# Nanobody design against a Methanosarcina metallo-beta-lactamase domain-containing protein

Target, a metallo-beta-lactamase domain-containing protein from Methanosarcina: MILVLEQAHGHICLYLHESKTLIAGDALFLQDGELVISHPTATLDMDQAKKSIKTLLDYDIDKIVCYHGGVYKDNIKETLKKISIN

Starting nanobody, numbered sequentially along the chain: QVQLVESGGGLVQAGGSLRLSCAASGSTFDPILDGWYRQAPGKQRDFLAVIIFSTIPDYADSVKGRFTISRDNAKNTAYLQMNSLKVEDTAVYYCAAVFSFREPPLYWGQGTQVTVSS

All structures and outcomes here were computed, and none was measured in an experiment.

## Trial 1: valine in place of Leu106

Valine in place of Leu106, in the binder's CDR3, left the modelled interface essentially unchanged. Leucine had only grazed target Ile2, and valine sat more firmly against it, to no evident benefit. The starting design remained the running best.

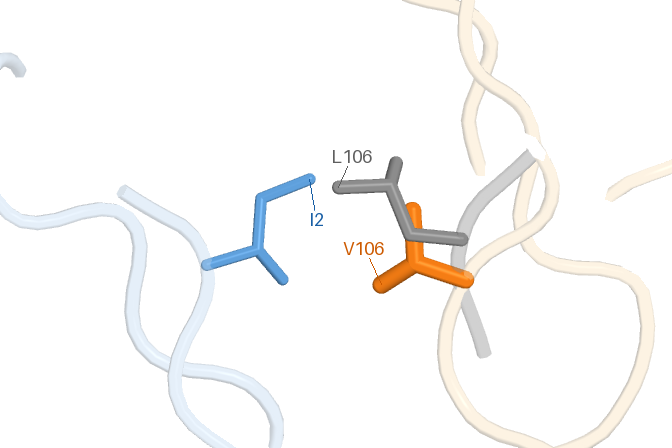
Valine in place of Leu106 beside target Ile2, with the old side chain gray, the new one orange and the target blue. Dashes in these pictures mark polar contacts in a single prediction; some don't hold up in repeat predictions, and the text doesn't count them.

## Trial 2: tyrosine in place of Phe53

With tyrosine in place of Phe53 in CDR2, the modelled interface improved, giving a new running best. The ring stayed against target Ile23, Val65 and Tyr67 but left Cys66, while binder Asp58 gained contact with target Ser19. Tyrosine adds a hydroxyl, but no hydrogen bond appeared to explain the gain.

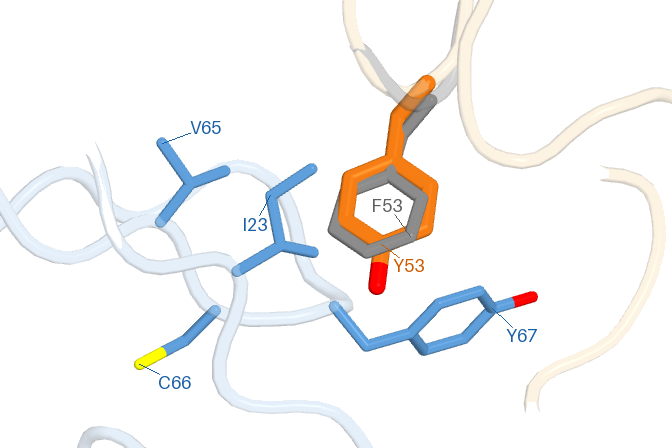
Tyrosine in place of Phe53, with target Ile23, Val65, Cys66 and Tyr67.

## Trial 3: alanine in place of Tyr53

Alanine in place of Tyr53 made the modelled interface deteriorate sharply, and tyrosine stayed. The binder could no longer be placed reliably, probably because a methyl group cannot span target Ile23, Val65 and Tyr67 as the ring had.

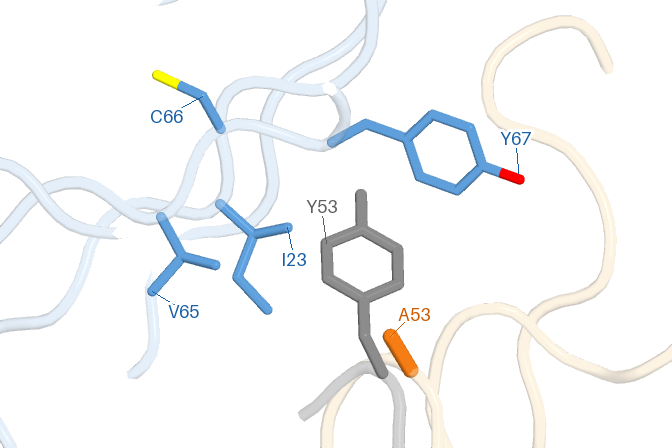
Alanine in place of Tyr53, with target Ile23, Val65, Cys66 and Tyr67.

## Trial 4: valine in place of Phe101

The modelled interface deteriorated with valine in place of Phe101 in CDR3. Phenylalanine had covered target Ile12, Leu14, Ile23 and Gly25, whereas valine reached only Ile12. Binder Tyr53 gained contact with target Cys66, and binder Asp58 a hydrogen bond to target Ser19, but these apparently could not offset the lost nonpolar coverage. Phe101 was kept.

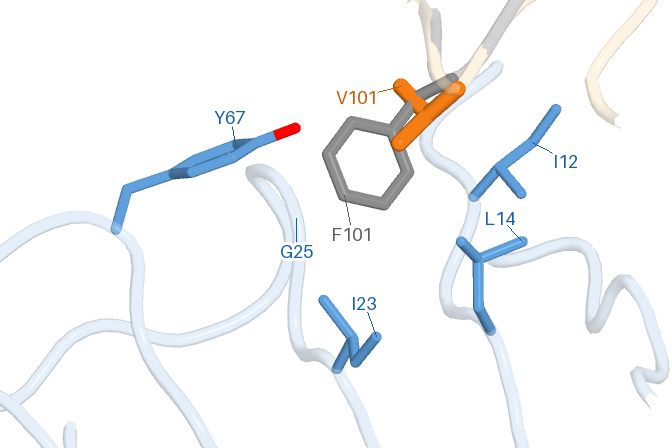
Valine in place of Phe101, with target Ile12, Leu14, Ile23, Gly25 and Tyr67.

## Trial 5: valine in place of Ile56

Valine in place of Ile56 in CDR2 improved the modelled interface and joined Tyr53 in the running best. It preserved isoleucine's contacts with target Val65 and Val71 and added Gly69. The shorter branched side chain may have let the loop settle closer to the target.

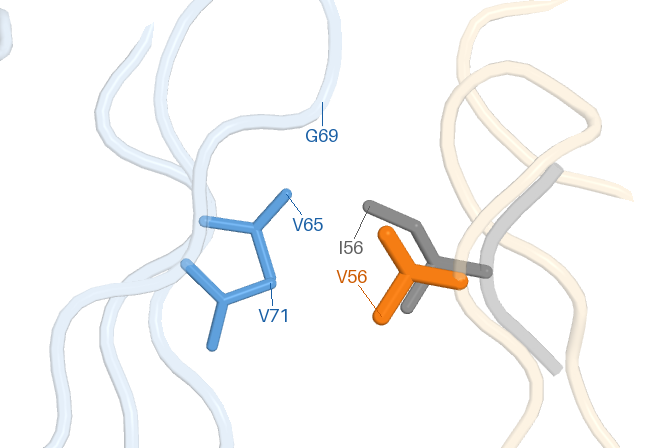
Valine in place of Ile56, with target Val65, Gly69 and Val71.

## Trial 6: glutamine in place of Leu33, serine in place of Val56

Glutamine in place of Leu33 in CDR1, with serine in place of Val56, caused the modelled interface to deteriorate severely. Leucine had rested on target Ile2, and valine on target Val65, Gly69 and Val71. The variant had no dependable binding position and was dropped. Polar groups probably suited these nonpolar surfaces poorly, though neither substitution was isolated.

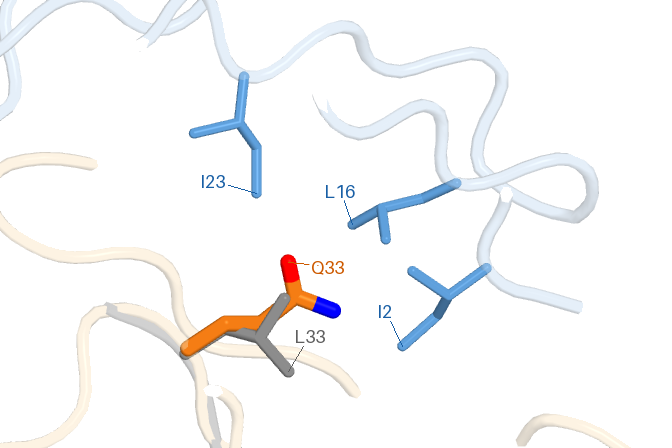
Glutamine in place of Leu33, laid onto the earlier pose, with target Ile2, Leu16 and Ile23.

## Trial 7: valine in place of Leu33, phenylalanine in place of Tyr53

When valine in place of Leu33 accompanied phenylalanine in place of Tyr53, the modelled interface deteriorated. Valine merely brushed target Ile2, Leu14 and Ile23, although binder Val98 now met target Ile2. Phenylalanine regained target Cys66 but lacked the contact with Gly69 that tyrosine made in the running best. Either substitution could have contributed, and neither was retained.

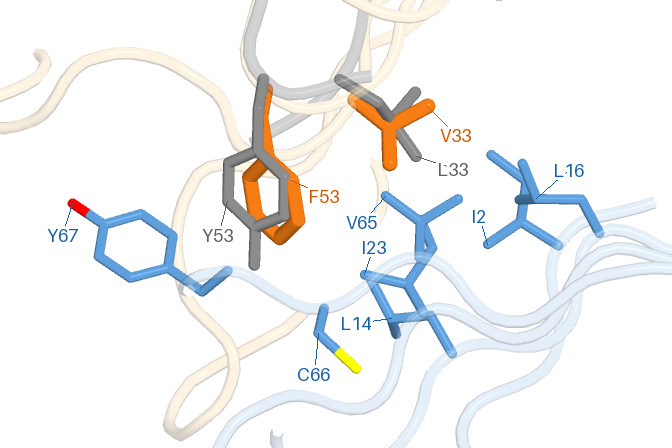
Valine in place of Leu33 and phenylalanine in place of Tyr53, with target residues including Ile2, Ile23, Val65 and Tyr67.

## Trial 8: leucine in place of Ile52, tryptophan in place of Asp58

A large deterioration of the modelled interface followed leucine in place of Ile52 and tryptophan in place of Asp58, both in CDR2. Isoleucine had lain against target Leu16, Ile23 and Val65, while aspartate had touched target Ser19 and formed a salt bridge with Lys63. The variant's placement was uncertain, and it was discarded. Altered branching, added bulk or the lost charge could each have been responsible.

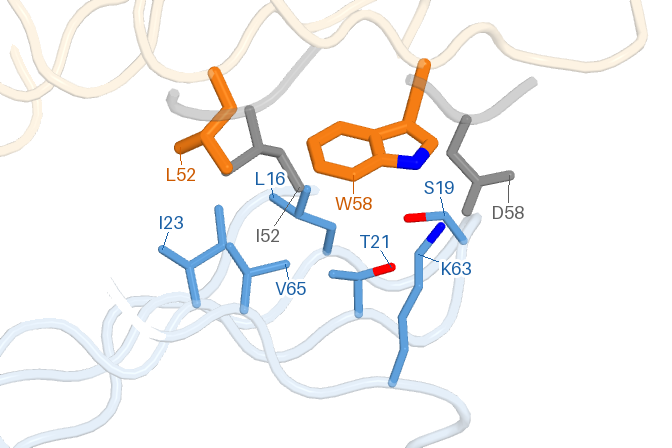
Leucine in place of Ile52 and tryptophan in place of Asp58, with target residues including Leu16, Ser19, Lys63 and Val65.

## Trial 9: phenylalanine in place of Tyr53, serine in place of Thr55

Phenylalanine in place of Tyr53, paired with serine in place of Thr55 in CDR2, made the modelled interface deteriorate, so the running best stood. The ring again exchanged target Gly69 for Cys66, and serine lost threonine's faint contact with Gly69. This agreed with the earlier preference for tyrosine, although serine's share was unknown.

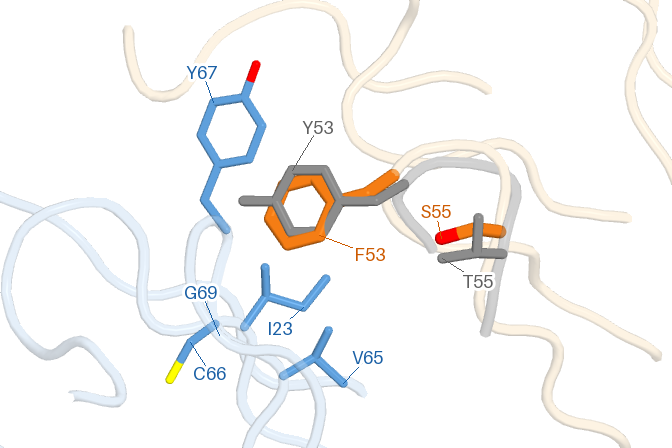
Phenylalanine in place of Tyr53 and serine in place of Thr55, with target Ile23, Val65, Cys66, Tyr67 and Gly69.

## Trial 10: lysine in place of Asp58, arginine in place of Phe101

With lysine in place of Asp58 and arginine in place of Phe101, the modelled interface deteriorated greatly. No credible arrangement of the complex emerged, and both substitutions were dropped. Lysine could have repelled target Lys63, aspartate's former partner, while arginine brought charge to the ring's nonpolar site around target Ile12, Leu14 and Ile23. Their effects could not be separated.

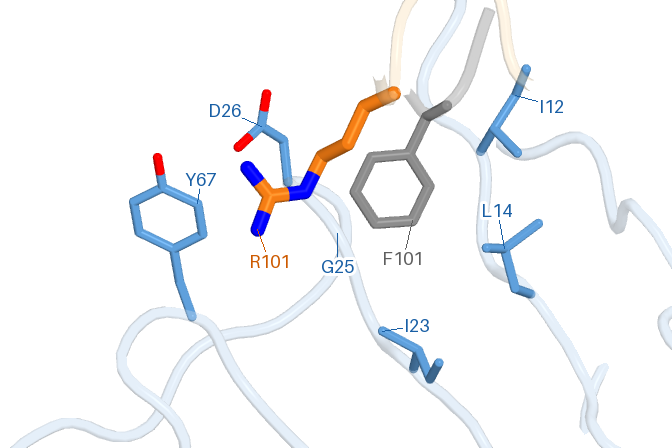
Arginine in place of Phe101, laid onto the earlier pose, with target residues including Ile12, Leu14, Ile23 and Asp26.

## Trial 11: glycine in place of Ile52, serine in place of Asp58

The modelled interface deteriorated sharply with glycine in place of Ile52 and serine in place of Asp58. Glycine had no side chain to offer target Leu16, Ile23 and Val65, and serine no charge for target Lys63. Either loss might explain why the binder lacked a well-defined position. The running best was unchanged.

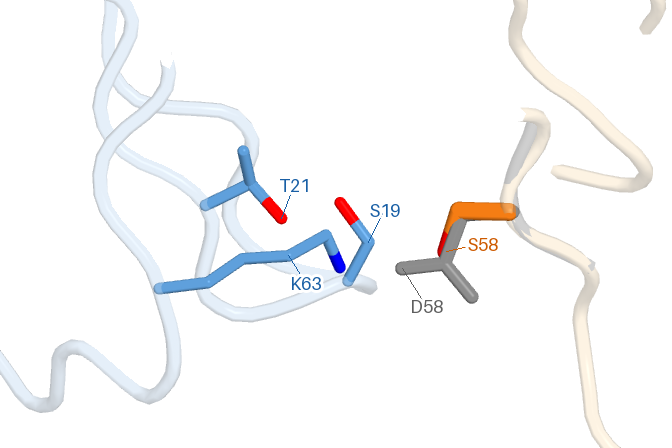
Serine in place of Asp58, laid onto the earlier pose, with target Ser19, Thr21 and Lys63.

## Trial 12: valine in place of Ile52, leucine in place of Tyr53

Valine in place of Ile52 and leucine in place of Tyr53 together made the modelled interface deteriorate severely, and were not kept. The original residues had shared target Ile23 and Val65. Both replacements were hydrophobic, yet the binder could not be positioned with confidence, suggesting that size and shape also mattered at one or both positions.

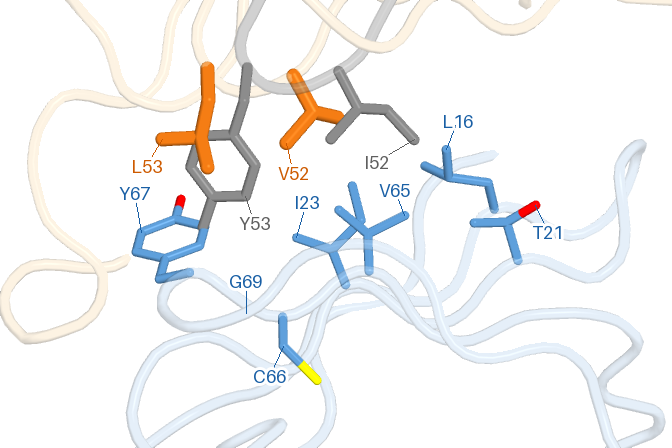
Valine in place of Ile52 and leucine in place of Tyr53, with target residues including Leu16, Ile23, Val65 and Tyr67.

## Trial 13: valine in place of Phe101

In the running best that now carried Val56, valine in place of Phe101 made the modelled interface deteriorate steeply. It reached target Ile12 and Leu14 but lost Ile23 and Gly25, again suggesting that it was too small. The contacts did not explain why the penalty exceeded that in trial 4. Phenylalanine stayed.

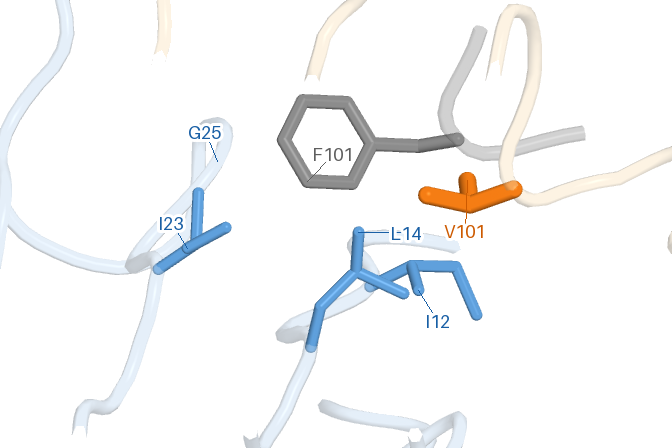
Valine in place of Phe101, with target Ile12, Leu14, Ile23 and Gly25.

## Trial 14: glutamate in place of Val56

Under glutamate in place of Val56, the modelled interface deteriorated, so valine was retained. Glutamate held on to target Val71 but lost Val65 and Gly69, and formed no salt bridge with nearby Lys63. A flexible, charged side chain seemed a poor match for this nonpolar spot.

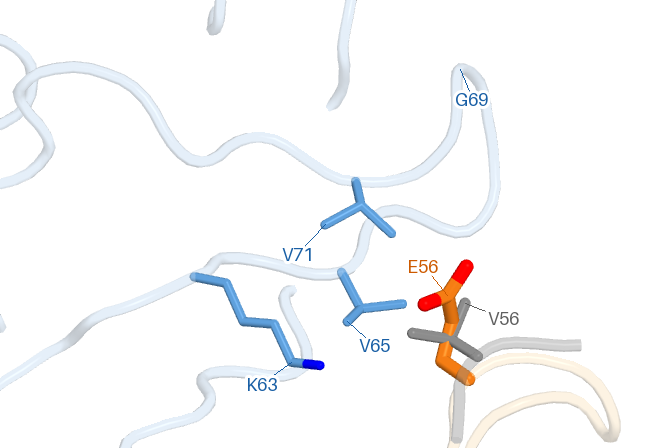
Glutamate in place of Val56, with target Lys63, Val65, Gly69 and Val71.

## Trial 15: glycine in place of Val56

Glycine in place of Val56 brought a large deterioration of the modelled interface and was rejected. The binder's placement became unreliable, plausibly because no side chain remained to meet target Val65, Gly69 and Val71, and the loop was more flexible. The benefit of shortening this residue did not extend to removing its side chain.

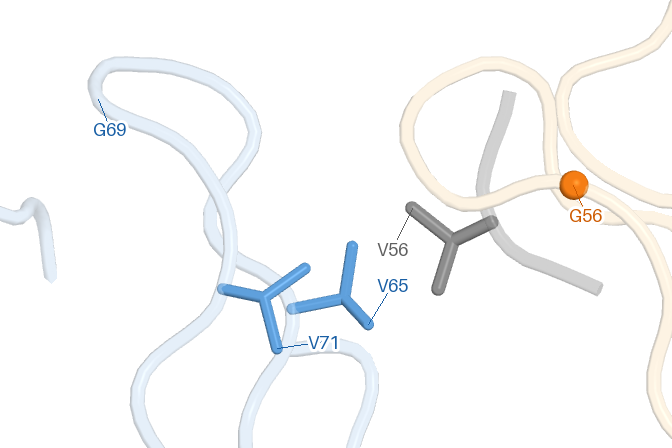
Glycine in place of Val56, with target Val65, Gly69 and Val71.

## Trial 16: asparagine in place of Phe101

With asparagine in place of Phe101, the modelled interface deteriorated and the running best stood. The small polar residue made no lasting contact, abandoning target Ile12, Leu14, Ile23 and Gly25. The binder also shifted: its Ile32 and Leu33 moved from target Ile23 and Ile2, respectively, to Leu14, its Tyr37 met target Ile2, and its Ile52 left target Leu16. The ring had probably helped fix the binder's orientation.

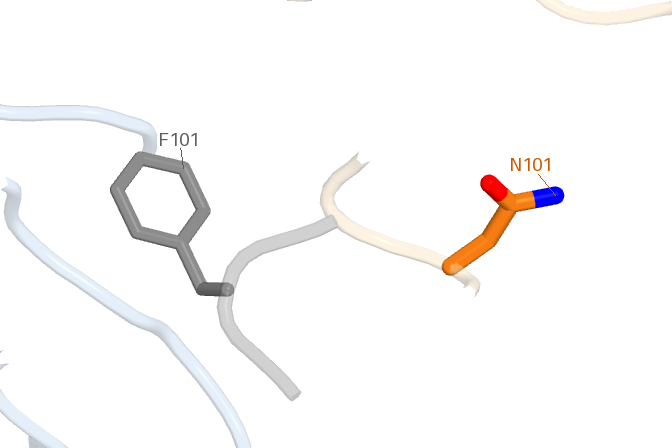
Asparagine in place of Phe101, with the old binder laid onto the new pose and no target residue close enough to draw.

## Trial 17: isoleucine in place of Val98, valine in place of Pro105

Isoleucine in place of Val98 and valine in place of Pro105, both in CDR3, improved the modelled interface and were carried forward. Val98 had only skimmed target Leu14, whereas the longer isoleucine nestled against Ile2 and Leu14. Neither residue at position 105 made persistent target contact. Better nonpolar filling was a plausible cause, but replacing proline could also have helped by reshaping the loop.

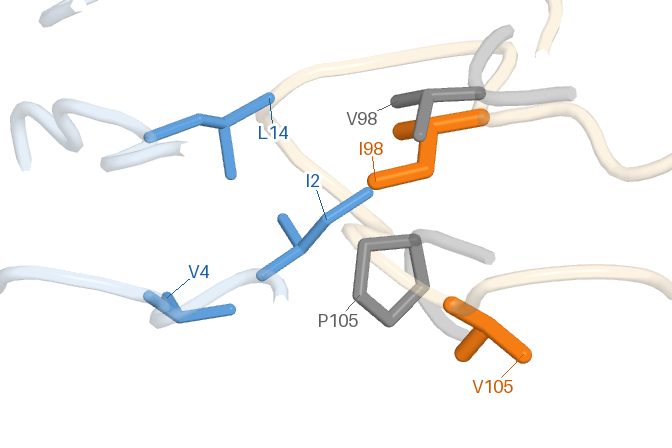
Isoleucine in place of Val98 and valine in place of Pro105, with target Ile2, Val4 and Leu14.

## The final design

The best design overall carried Tyr53, Val56, Ile98 and Val105. Its modelled interface was confidently predicted and had improved greatly over the start.

Final nanobody: QVQLVESGGGLVQAGGSLRLSCAASGSTFDPILDGWYRQAPGKQRDFLAVIIYSTVPDYADSVKGRFTISRDNAKNTAYLQMNSLKVEDTAVYYCAAIFSFREPVLYWGQGTQVTVSS

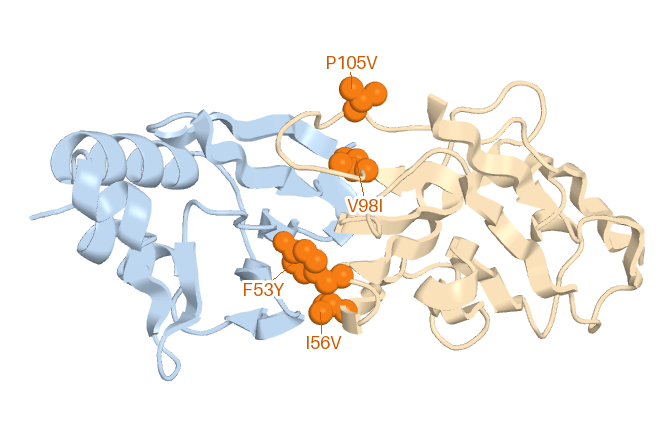
The final complex, with the target pale blue, the binder pale orange and the side chains that differ from the start as orange spheres.

## What the predictions favored

The predictions favored close hydrophobic coverage of the target's strands, anchored by aromatic rings. Binder position 53 did best with tyrosine against target Ile23, Val65 and Tyr67. Position 101 did best with phenylalanine across target Ile12, Leu14, Ile23 and Gly25, also reaching Tyr67 in the final design. Position 56 suited a compact branched residue, valine, against target Val65, Gly69 and Val71.

Around these, the favored design had aliphatic side chains: Ile52 on target Leu16, Ile23 and Val65, Leu33 on target Ile2, and Ile98 on target Ile2 and Leu14. Binder Asp58 supplied a negative charge for target Lys63. These positions were changed only in combinations, so their individual requirements were less certain. Position 106 accepted leucine or valine.

The predictions argued against shrinking either aromatic anchor, removing the side chain at position 56, or putting polar or charged groups at 56 or 101. More tentatively, they discouraged disturbing Ile52 or giving up the salt bridge from Asp58.